Engineer: The target is an anti-sigma factor antagonist from Streptomyces, with this sequence: MTPIHDADRPARRLRAEQRTAAGIRVVSLHGEIDHNAKDLLRKALGPYDARPAHIVADLGGVTFLDSSGISVFIAAHQQIADAGGWLRIAAPQEAVREVLRLVTVDSVIACYPTLEQALSG

The starting design is a 68-residue minibinder: SEREKIRAFFKEFRRAVKKLPKGTSPDEARKYIAEQFRRLSDKYGVDVSRYFPEDDIAYIFYLLFRNQ

A model of the two together, with the target as the first chain:
Amino acid sequence: MTPIHDADRPARRLRAEQRTAAGIRVVSLHGEIDHNAKDLLRKALGPYDARPAHIVADLGGVTFLDSSGISVFIAAHQQIADAGGWLRIAAPQEAVREVLRLVTVDSVIACYPTLEQALSG
Amino acid sequence: SEREKIRAFFKEFRRAVKKLPKGTSPDEARKYIAEQFRRLSDKYGVDVSRYFPEDDIAYIFYLLFRNQ
Repeated sequence: MTPIHDADRPARRLRAEQRTAAGIRVVSLHGEIDHNAKDLLRKALGPYDARPAHIVADLGGVTFLDSSGISVFIAAHQQIADAGGWLRIAAPQEAVREVLRLVTVDSVIACYPTLEQALSG
Repeated sequence: SEREKIRAFFKEFRRAVKKLPKGTSPDEARKYIAEQFRRLSDKYGVDVSRYFPEDDIAYIFYLLFRNQ
């Protein structure tokens, strides 16, 4: 029997769901954000070009975040801001929140402890 | 402590990246930032690459630099 590779396990693979609340696009993320998740994360946060986007990335279900994911968030923030919109991060779990603070992402992208706070902004 | 060394690393690393001229090409900026990453890792005796691979950190701080 061949063991299942970690990349094939559904519980770790990034999933994204979208909904709109009061004109804000809420992107709910679940799983691990690493190199393998970069394309899915970019797609979930885009597109940025048609009109100003107001986006909340809900990290409540995210269990791992590395520099690959951080670079995608920074690039998305820049592109959204260039189009006149904004990106906010909501509800990072403690380990993820510490990573965001360590590299000072929270001084560039507004981070909120809860989804409701991010929506009230 | 290890945490204090890591914070000192990032404080000085941000300062070094701010010294880049705004007109520096992306490739030159990334190279310079990567060199500072290695130099400061040695200076403070820390291995931040466990969570932040060197190339990715150079890219992230380049992006953060441009947003200032």

How does it sit on the target?

Analyst: It has no reliably predicted placement. Every structure and outcome we discuss is computed, and none is measured. Each mutant is compared with the parent, meaning the best design so far.

Engineer: Is binding preserved with N67W, in the binder's third helix?

Analyst: Yes, it is predicted to be essentially preserved. Neither the small, polar asparagine nor the bulky tryptophan gives a trustworthy pose, so there are no contacts to interpret. Asn67 stays.

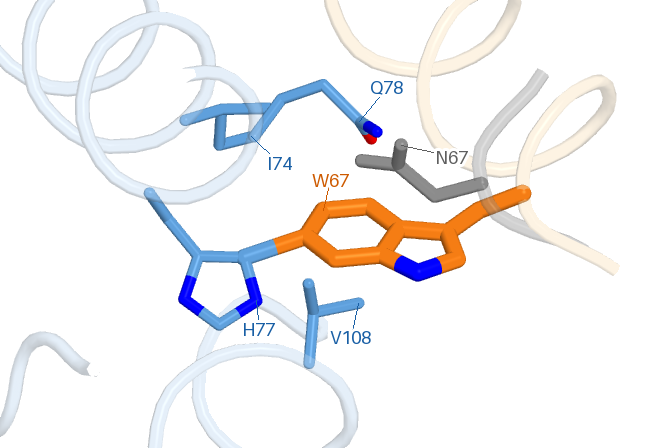
N67W near target Ile74, His77, Gln78 and Val108, with the old side chain gray, the new one orange and target residues blue. Dashes in these pictures mark polar contacts in a single prediction; the description keeps to bonds found in a majority of the models.

Engineer: What happens to binding with Y59L, in the same helix?

Analyst: It likely goes up, and this mutant becomes the parent. The binder now settles into a pose, yet Leu59 makes no consistent contact with the target. Its contacts therefore don't explain the gain, which may be indirect.

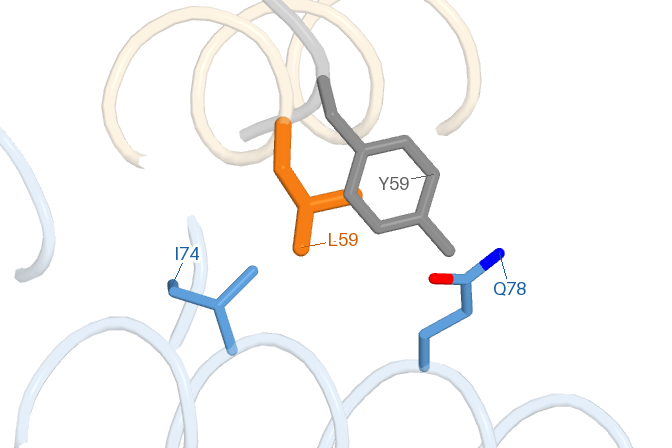
Y59L near target Ile74 and Gln78, with the old binder laid onto the new pose.

Engineer: If we introduce F10L in the first helix, should we expect improvement?

Analyst: No, expect a decline. Binder Phe10 rests against target Leu102 and Val103, and with leucine the pose becomes uncertain. Leucine is also hydrophobic, but it may be too small to cover that patch as the ring does.

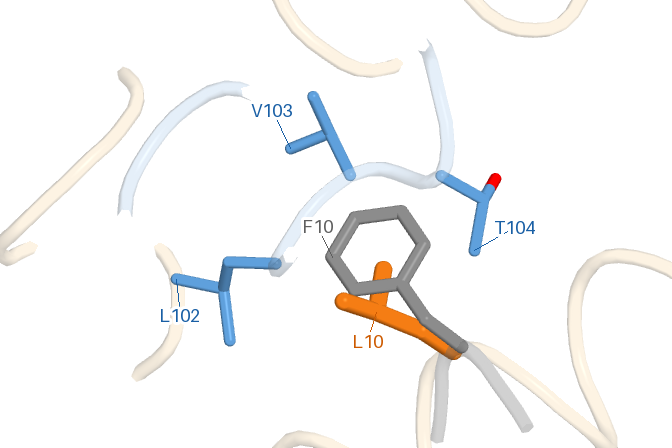
F10L beside target Leu102, Val103 and Thr104.

Engineer: Would you label F10Y a gain, a loss or neutral?

Analyst: A predicted loss. The ring survives, but a dependable pose does not. The added hydroxyl may be hard to accommodate against target Leu102 and Val103. Taken with leucine, this suggests a need for both phenylalanine's shape and its nonpolar character, so Phe10 stays.

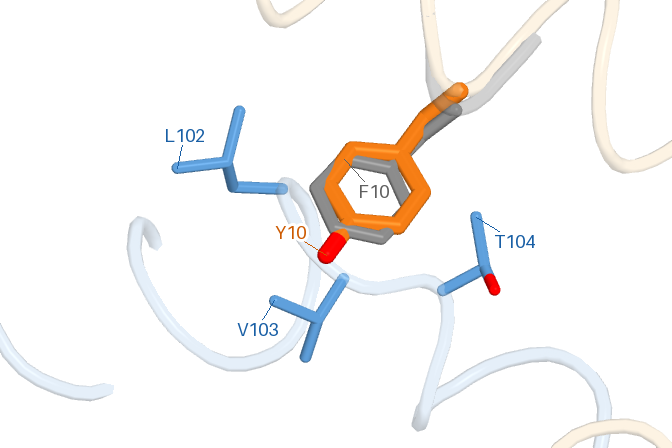
F10Y laid onto the earlier design's pose, beside target Leu102, Val103 and Thr104.

Engineer: Is F61L, in the third helix, likely to hurt the interaction?

Analyst: Yes, it likely hurts. Binder Phe61 only grazes target Val103 and Thr104, yet the leucine mutant has no clear placement. Such light contact hardly explains the loss; the ring may also support the binder's own fold.

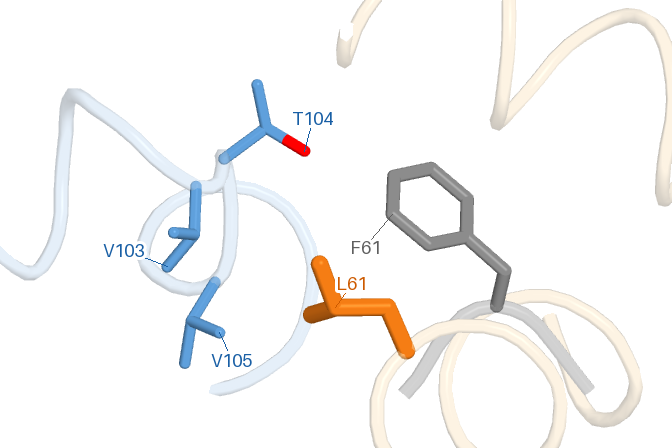
F61L beside target Val103, Thr104 and Val105.

Engineer: Is L63H, further along that helix, deleterious to binding?

Analyst: No, it is predicted to be neutral. Histidine lies against target Ile74 just as leucine does. Binder Phe61 gains packing on target Val103, and binder Leu64 on target Thr104, while binder Ile6 loses target Leu102. These shifts may offset one another. The parent keeps Leu63.

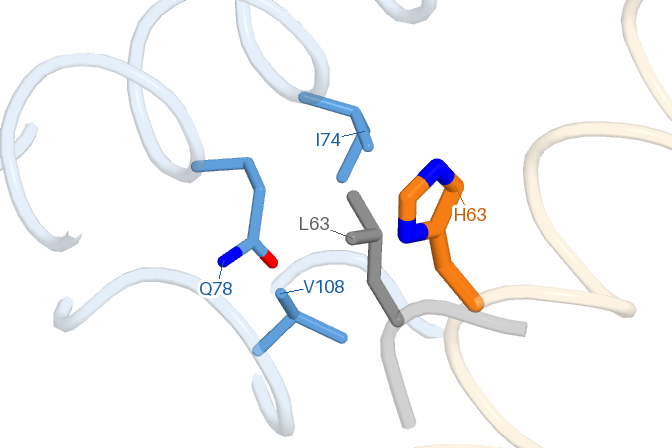
L63H beside target Ile74, Gln78 and Val108.

Engineer: Is binding preserved with I57K, early in the third helix?

Analyst: No, predicted binding is greatly reduced. Binder Ile57 just brushes target Val103, and with lysine the pose is no longer credible. A charge is probably costly beside that nonpolar surface, and losing isoleucine could also disturb the binder's own packing.

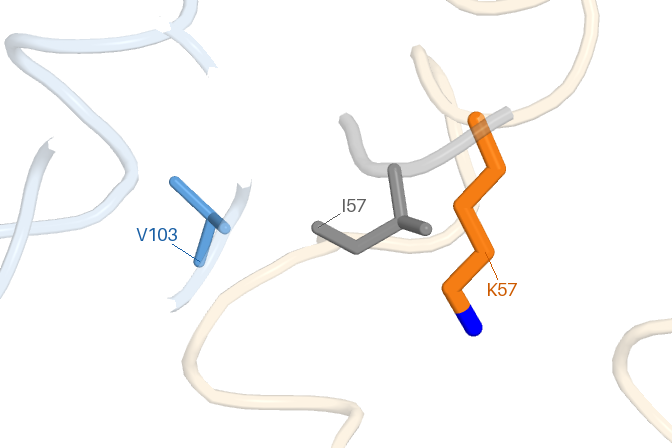
I57K laid onto the earlier design's pose, beside target Val103.

Engineer: What happens to binding with F61K?

Analyst: It likely falls sharply. The ring's light touch on target Val103 and Thr104 gives way to an unresolved pose. Leucine already falls short here and lysine fares worse, suggesting that losing the ring is costly and adding a charge compounds it. Phe61 stays.

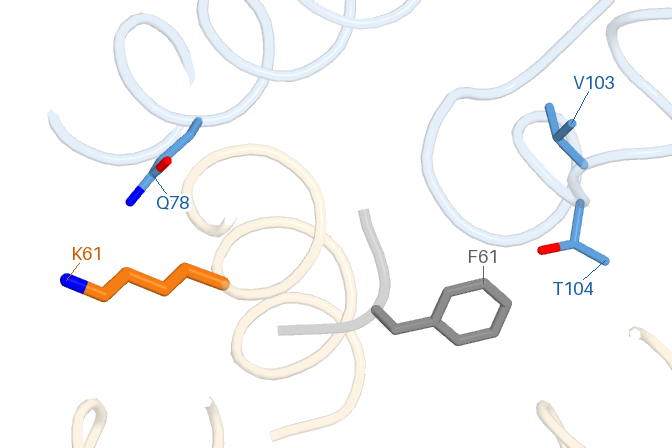
F61K laid onto the earlier design's pose, with target Gln78, Val103 and Thr104.

Engineer: Should we expect improvement from R66Q, near the binder's C-terminus?

Analyst: No, expect no meaningful change. Binder Arg66 only skims target Gln78, and the shorter, uncharged glutamine has no lasting contact. That marginal touch seems dispensable. The parent is unchanged.

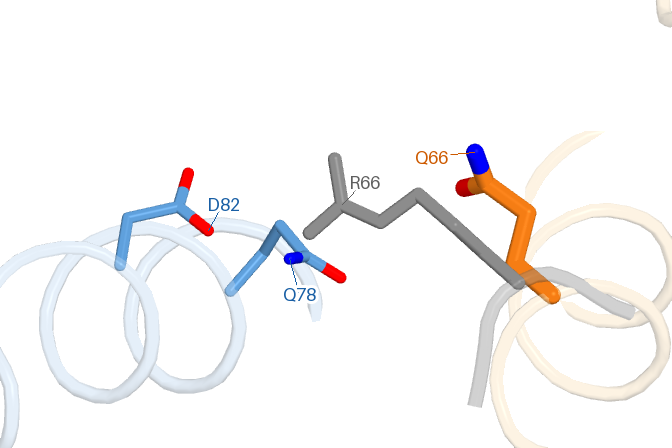
R66Q near target Gln78 and Asp82.

Engineer: Is R14Y, in the first helix, a gain, a loss or neutral?

Analyst: Neutral, by prediction. Both arginine and tyrosine lean on Thr104, in a loop of the target. A ring can apparently supply the same packing as arginine's long side chain, with no advantage, so Arg14 remains.

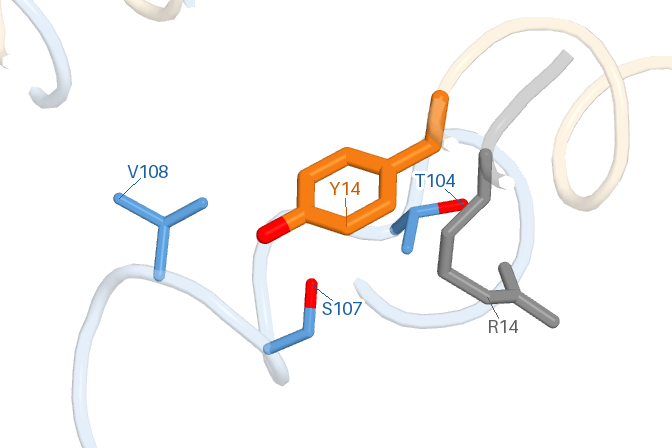
R14Y beside target Thr104, Ser107 and Val108.

Engineer: Is F52K, in the loop before the third helix, likely to hurt?

Analyst: Yes, it likely does. Binder Phe52 nestles against target Ser67, Val99, Leu102 and Val103, while the lysine mutant cannot be placed with confidence. A flexible, charged chain is probably a poor substitute for a ring on this mostly hydrophobic surface.

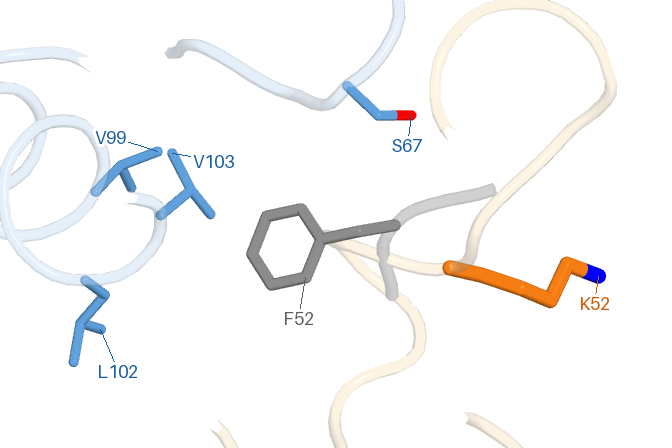
F52K beside target Ser67, Val99, Leu102 and Val103.

Engineer: Is L64A, in the third helix, deleterious?

Analyst: No, it is predicted to be strongly advantageous, and this becomes the parent. Binder Leu64 presses on target Val108, whereas alanine only lightly touches target Thr104, Ser107 and Val108.

The interface rearranges around it. Binder Asp56 gains a hydrogen bond to target Ser71, binder Ile57 packs against target Val103, and binder Ile60 against target Thr104. Meanwhile binder Ile6, Phe52 and Leu63 lose their packing on target Leu102, Ser67 and Ile74, respectively. My inference is that leucine's bulk holds the helix out of its best position, and alanine lets it settle.

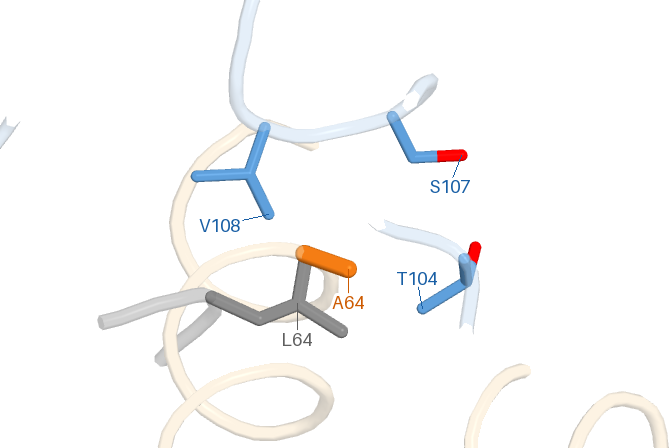
L64A beside target Thr104, Ser107 and Val108.

Engineer: Is binding preserved with D56L, near the start of that helix?

Analyst: Preserved and improved, according to the prediction, so the replacement is carried forward. Aspartate's hydrogen bond to target Ser71 gives way to leucine packing across target Ser67, Ile70 and Ser71. Binder Tyr51 also gains a backbone hydrogen bond with target Ser67, though binder Ile60 loses target Thr104. Covering this surface, without having to strip water from a charge, is plausibly worth more than the original hydrogen bond.

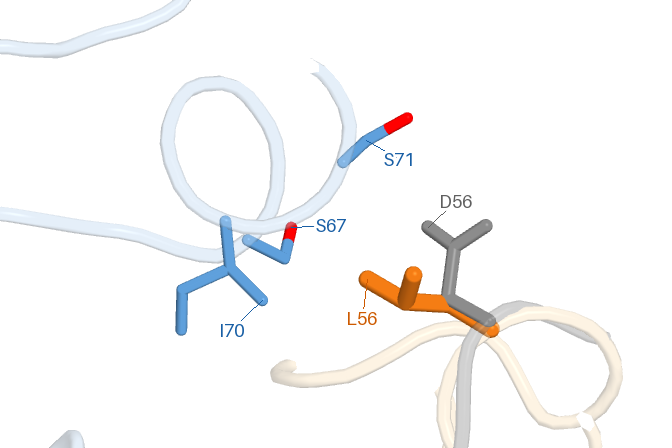
D56L beside target Ser67, Ile70 and Ser71.

Engineer: What happens to binding with R3Q, at the start of the first helix?

Analyst: It likely stays put. Neither arginine nor glutamine keeps up a contact with the target, which probably explains why the charge matters so little. Arg3 stays.

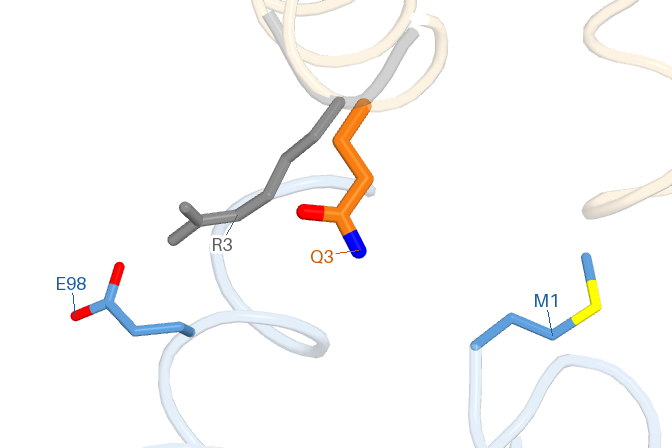
R3Q with target Met1 and Glu98.

Engineer: If we introduce L59R, should the binder improve?

Analyst: No, expect much the same binding. In the current parent, binder Leu59 lies against target Ile74, and arginine does too. Its hydrocarbon stem may provide the packing while its charged tip reaches water. The parent keeps leucine.

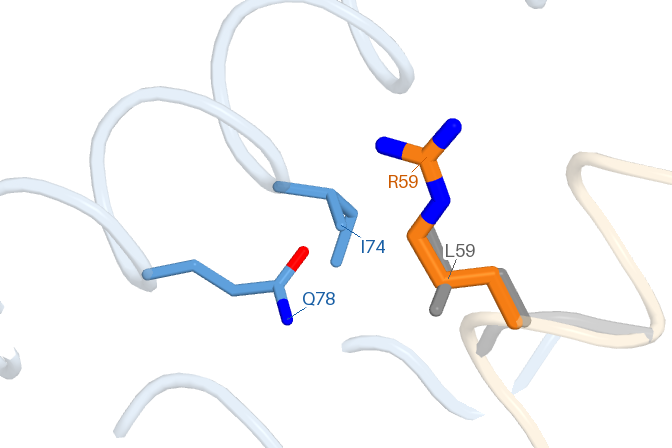
L59R beside target Ile74 and Gln78.

Engineer: How would you label I60Y, in the middle of the third helix?

Analyst: A large predicted loss. Binder Ile60 fits among target Ile74, Val103 and Val105, and with tyrosine no convincing pose remains. This hydrophobic site probably lacks room for a long ring with a polar tip. Ile60 stays.

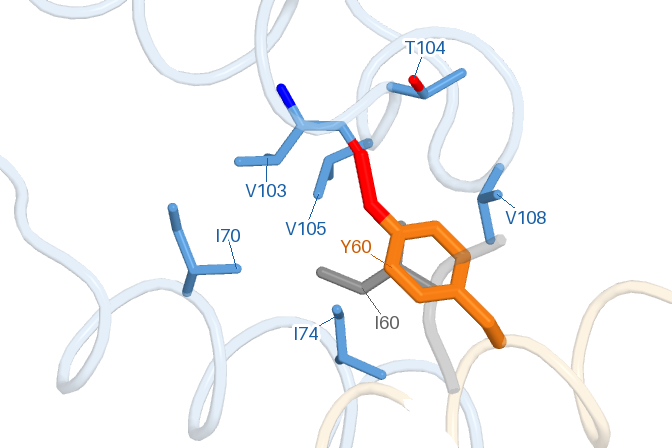
I60Y among target Ile70, Ile74, Val103, Thr104, Val105 and Val108.

Engineer: Is L59Y, which restores the starting residue, likely to hurt?

Analyst: No, the interaction probably stays the same. Tyrosine keeps the contact with target Ile74. Binder Arg14 gains a hydrogen bond to the backbone of target Arg101, binder Ile60 trades target Val103 for Thr104, and binder Leu56 loses target Ile70. Leucine's earlier advantage thus seems to depend on context: with Ala64 and Leu56 present, this position is tolerant. Leu59 is retained.

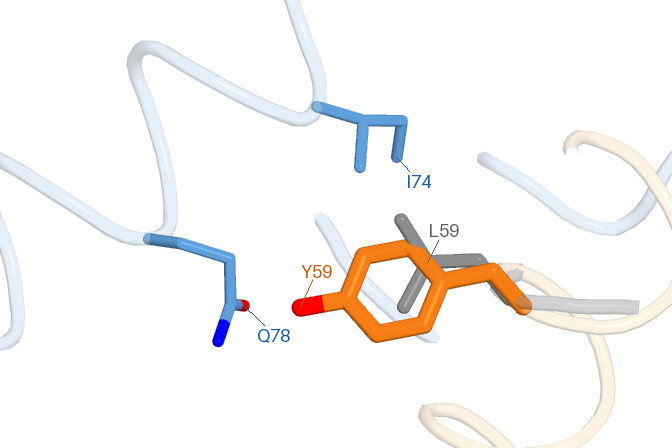
L59Y beside target Ile74 and Gln78.

Engineer: Is L56H deleterious?

Analyst: Yes, it is predicted to be. Leucine covers target Ser67, Ile70 and Ser71, whereas histidine only grazes the serines and misses Ile70. Binder Ile60 regains target Thr104, evidently without compensating. Leucine outperforms both aspartate and histidine, which suggests that nonpolar packing is what counts here.

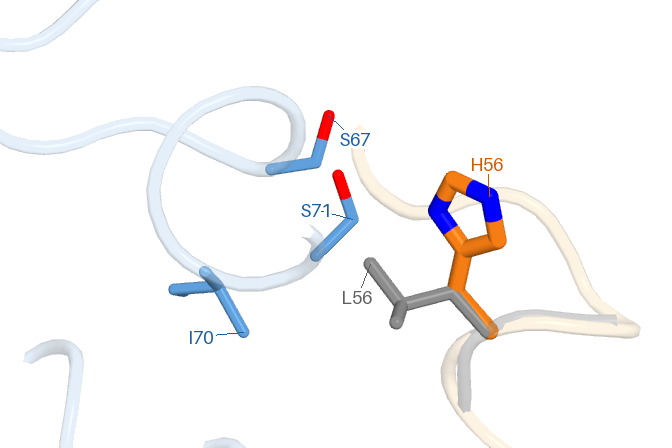
L56H beside target Ser67, Ile70 and Ser71.

Engineer: Is binding preserved with F52L?

Analyst: No, the predicted binding is reduced. Binder Phe52 sits on target Leu102 and Val103; leucine keeps Val103 but trades Leu102 for Ser67. Binder Arg7 picks up target Leu102, and binder Arg14 reaches target Thr104 and hydrogen-bonds to the backbone of target Arg101. However, binder Tyr51 loses its backbone hydrogen bond with target Ser67, binder Leu56 its packing there, and binder Ile57 its packing on target Val103. Since lysine also does worse, the ring itself probably helps seat this loop and the neighboring helix.

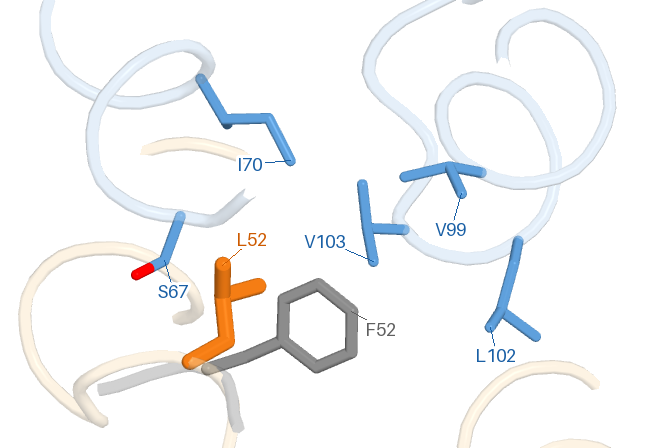
F52L beside target Ser67, Ile70, Val99, Leu102 and Val103.

Engineer: Which design comes out best overall?

Analyst: The one carrying Y59L, L64A and D56L. It has a confidently modelled interface and is predicted to bind far better than the start. Its sequence is: SEREKIRAFFKEFRRAVKKLPKGTSPDEARKYIAEQFRRLSDKYGVDVSRYFPEDLIALIFYLAFRNQ

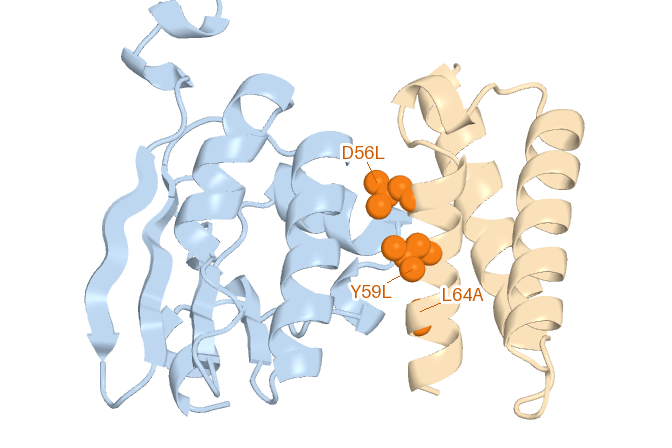
The whole final complex, with the target pale blue, the binder pale orange and the side chains that differ from the start as orange spheres.

Engineer: What does this target want from a binder?

Analyst: The predictions favor close hydrophobic packing on target Ile70, Ile74, Leu102, Val103 and Val105. On the binder, that means phenylalanines at 10 and 52 against target Leu102 and Val103, and another at 61 against Val103 and Thr104. It also means branched nonpolar side chains along the third helix: Leu56 over target Ser67, Ile70 and Ser71, Ile57 on Val103, and Ile60 among Ile74, Val103 and Val105. Position 64 does best small, as alanine.

Hydrogen bonds border this core. Binder Arg14 and Asn67 reach the backbone of target Leu102 and Ser107, respectively, and binder Tyr51 has its backbone bond with target Ser67, though no mutant isolates their worth. Binder Leu59 on target Ile74 and Leu63 on target Gln78 and Val108 add packing, but both positions tolerate the polar replacements tried, and positions 3, 14 and 66 also show latitude.

The predictions argue against lysine at binder positions 52, 57 and 61, leucine in place of those key phenylalanines, tyrosine at 10 or 60, aspartate or histidine at 56, and leucine's bulk at 64.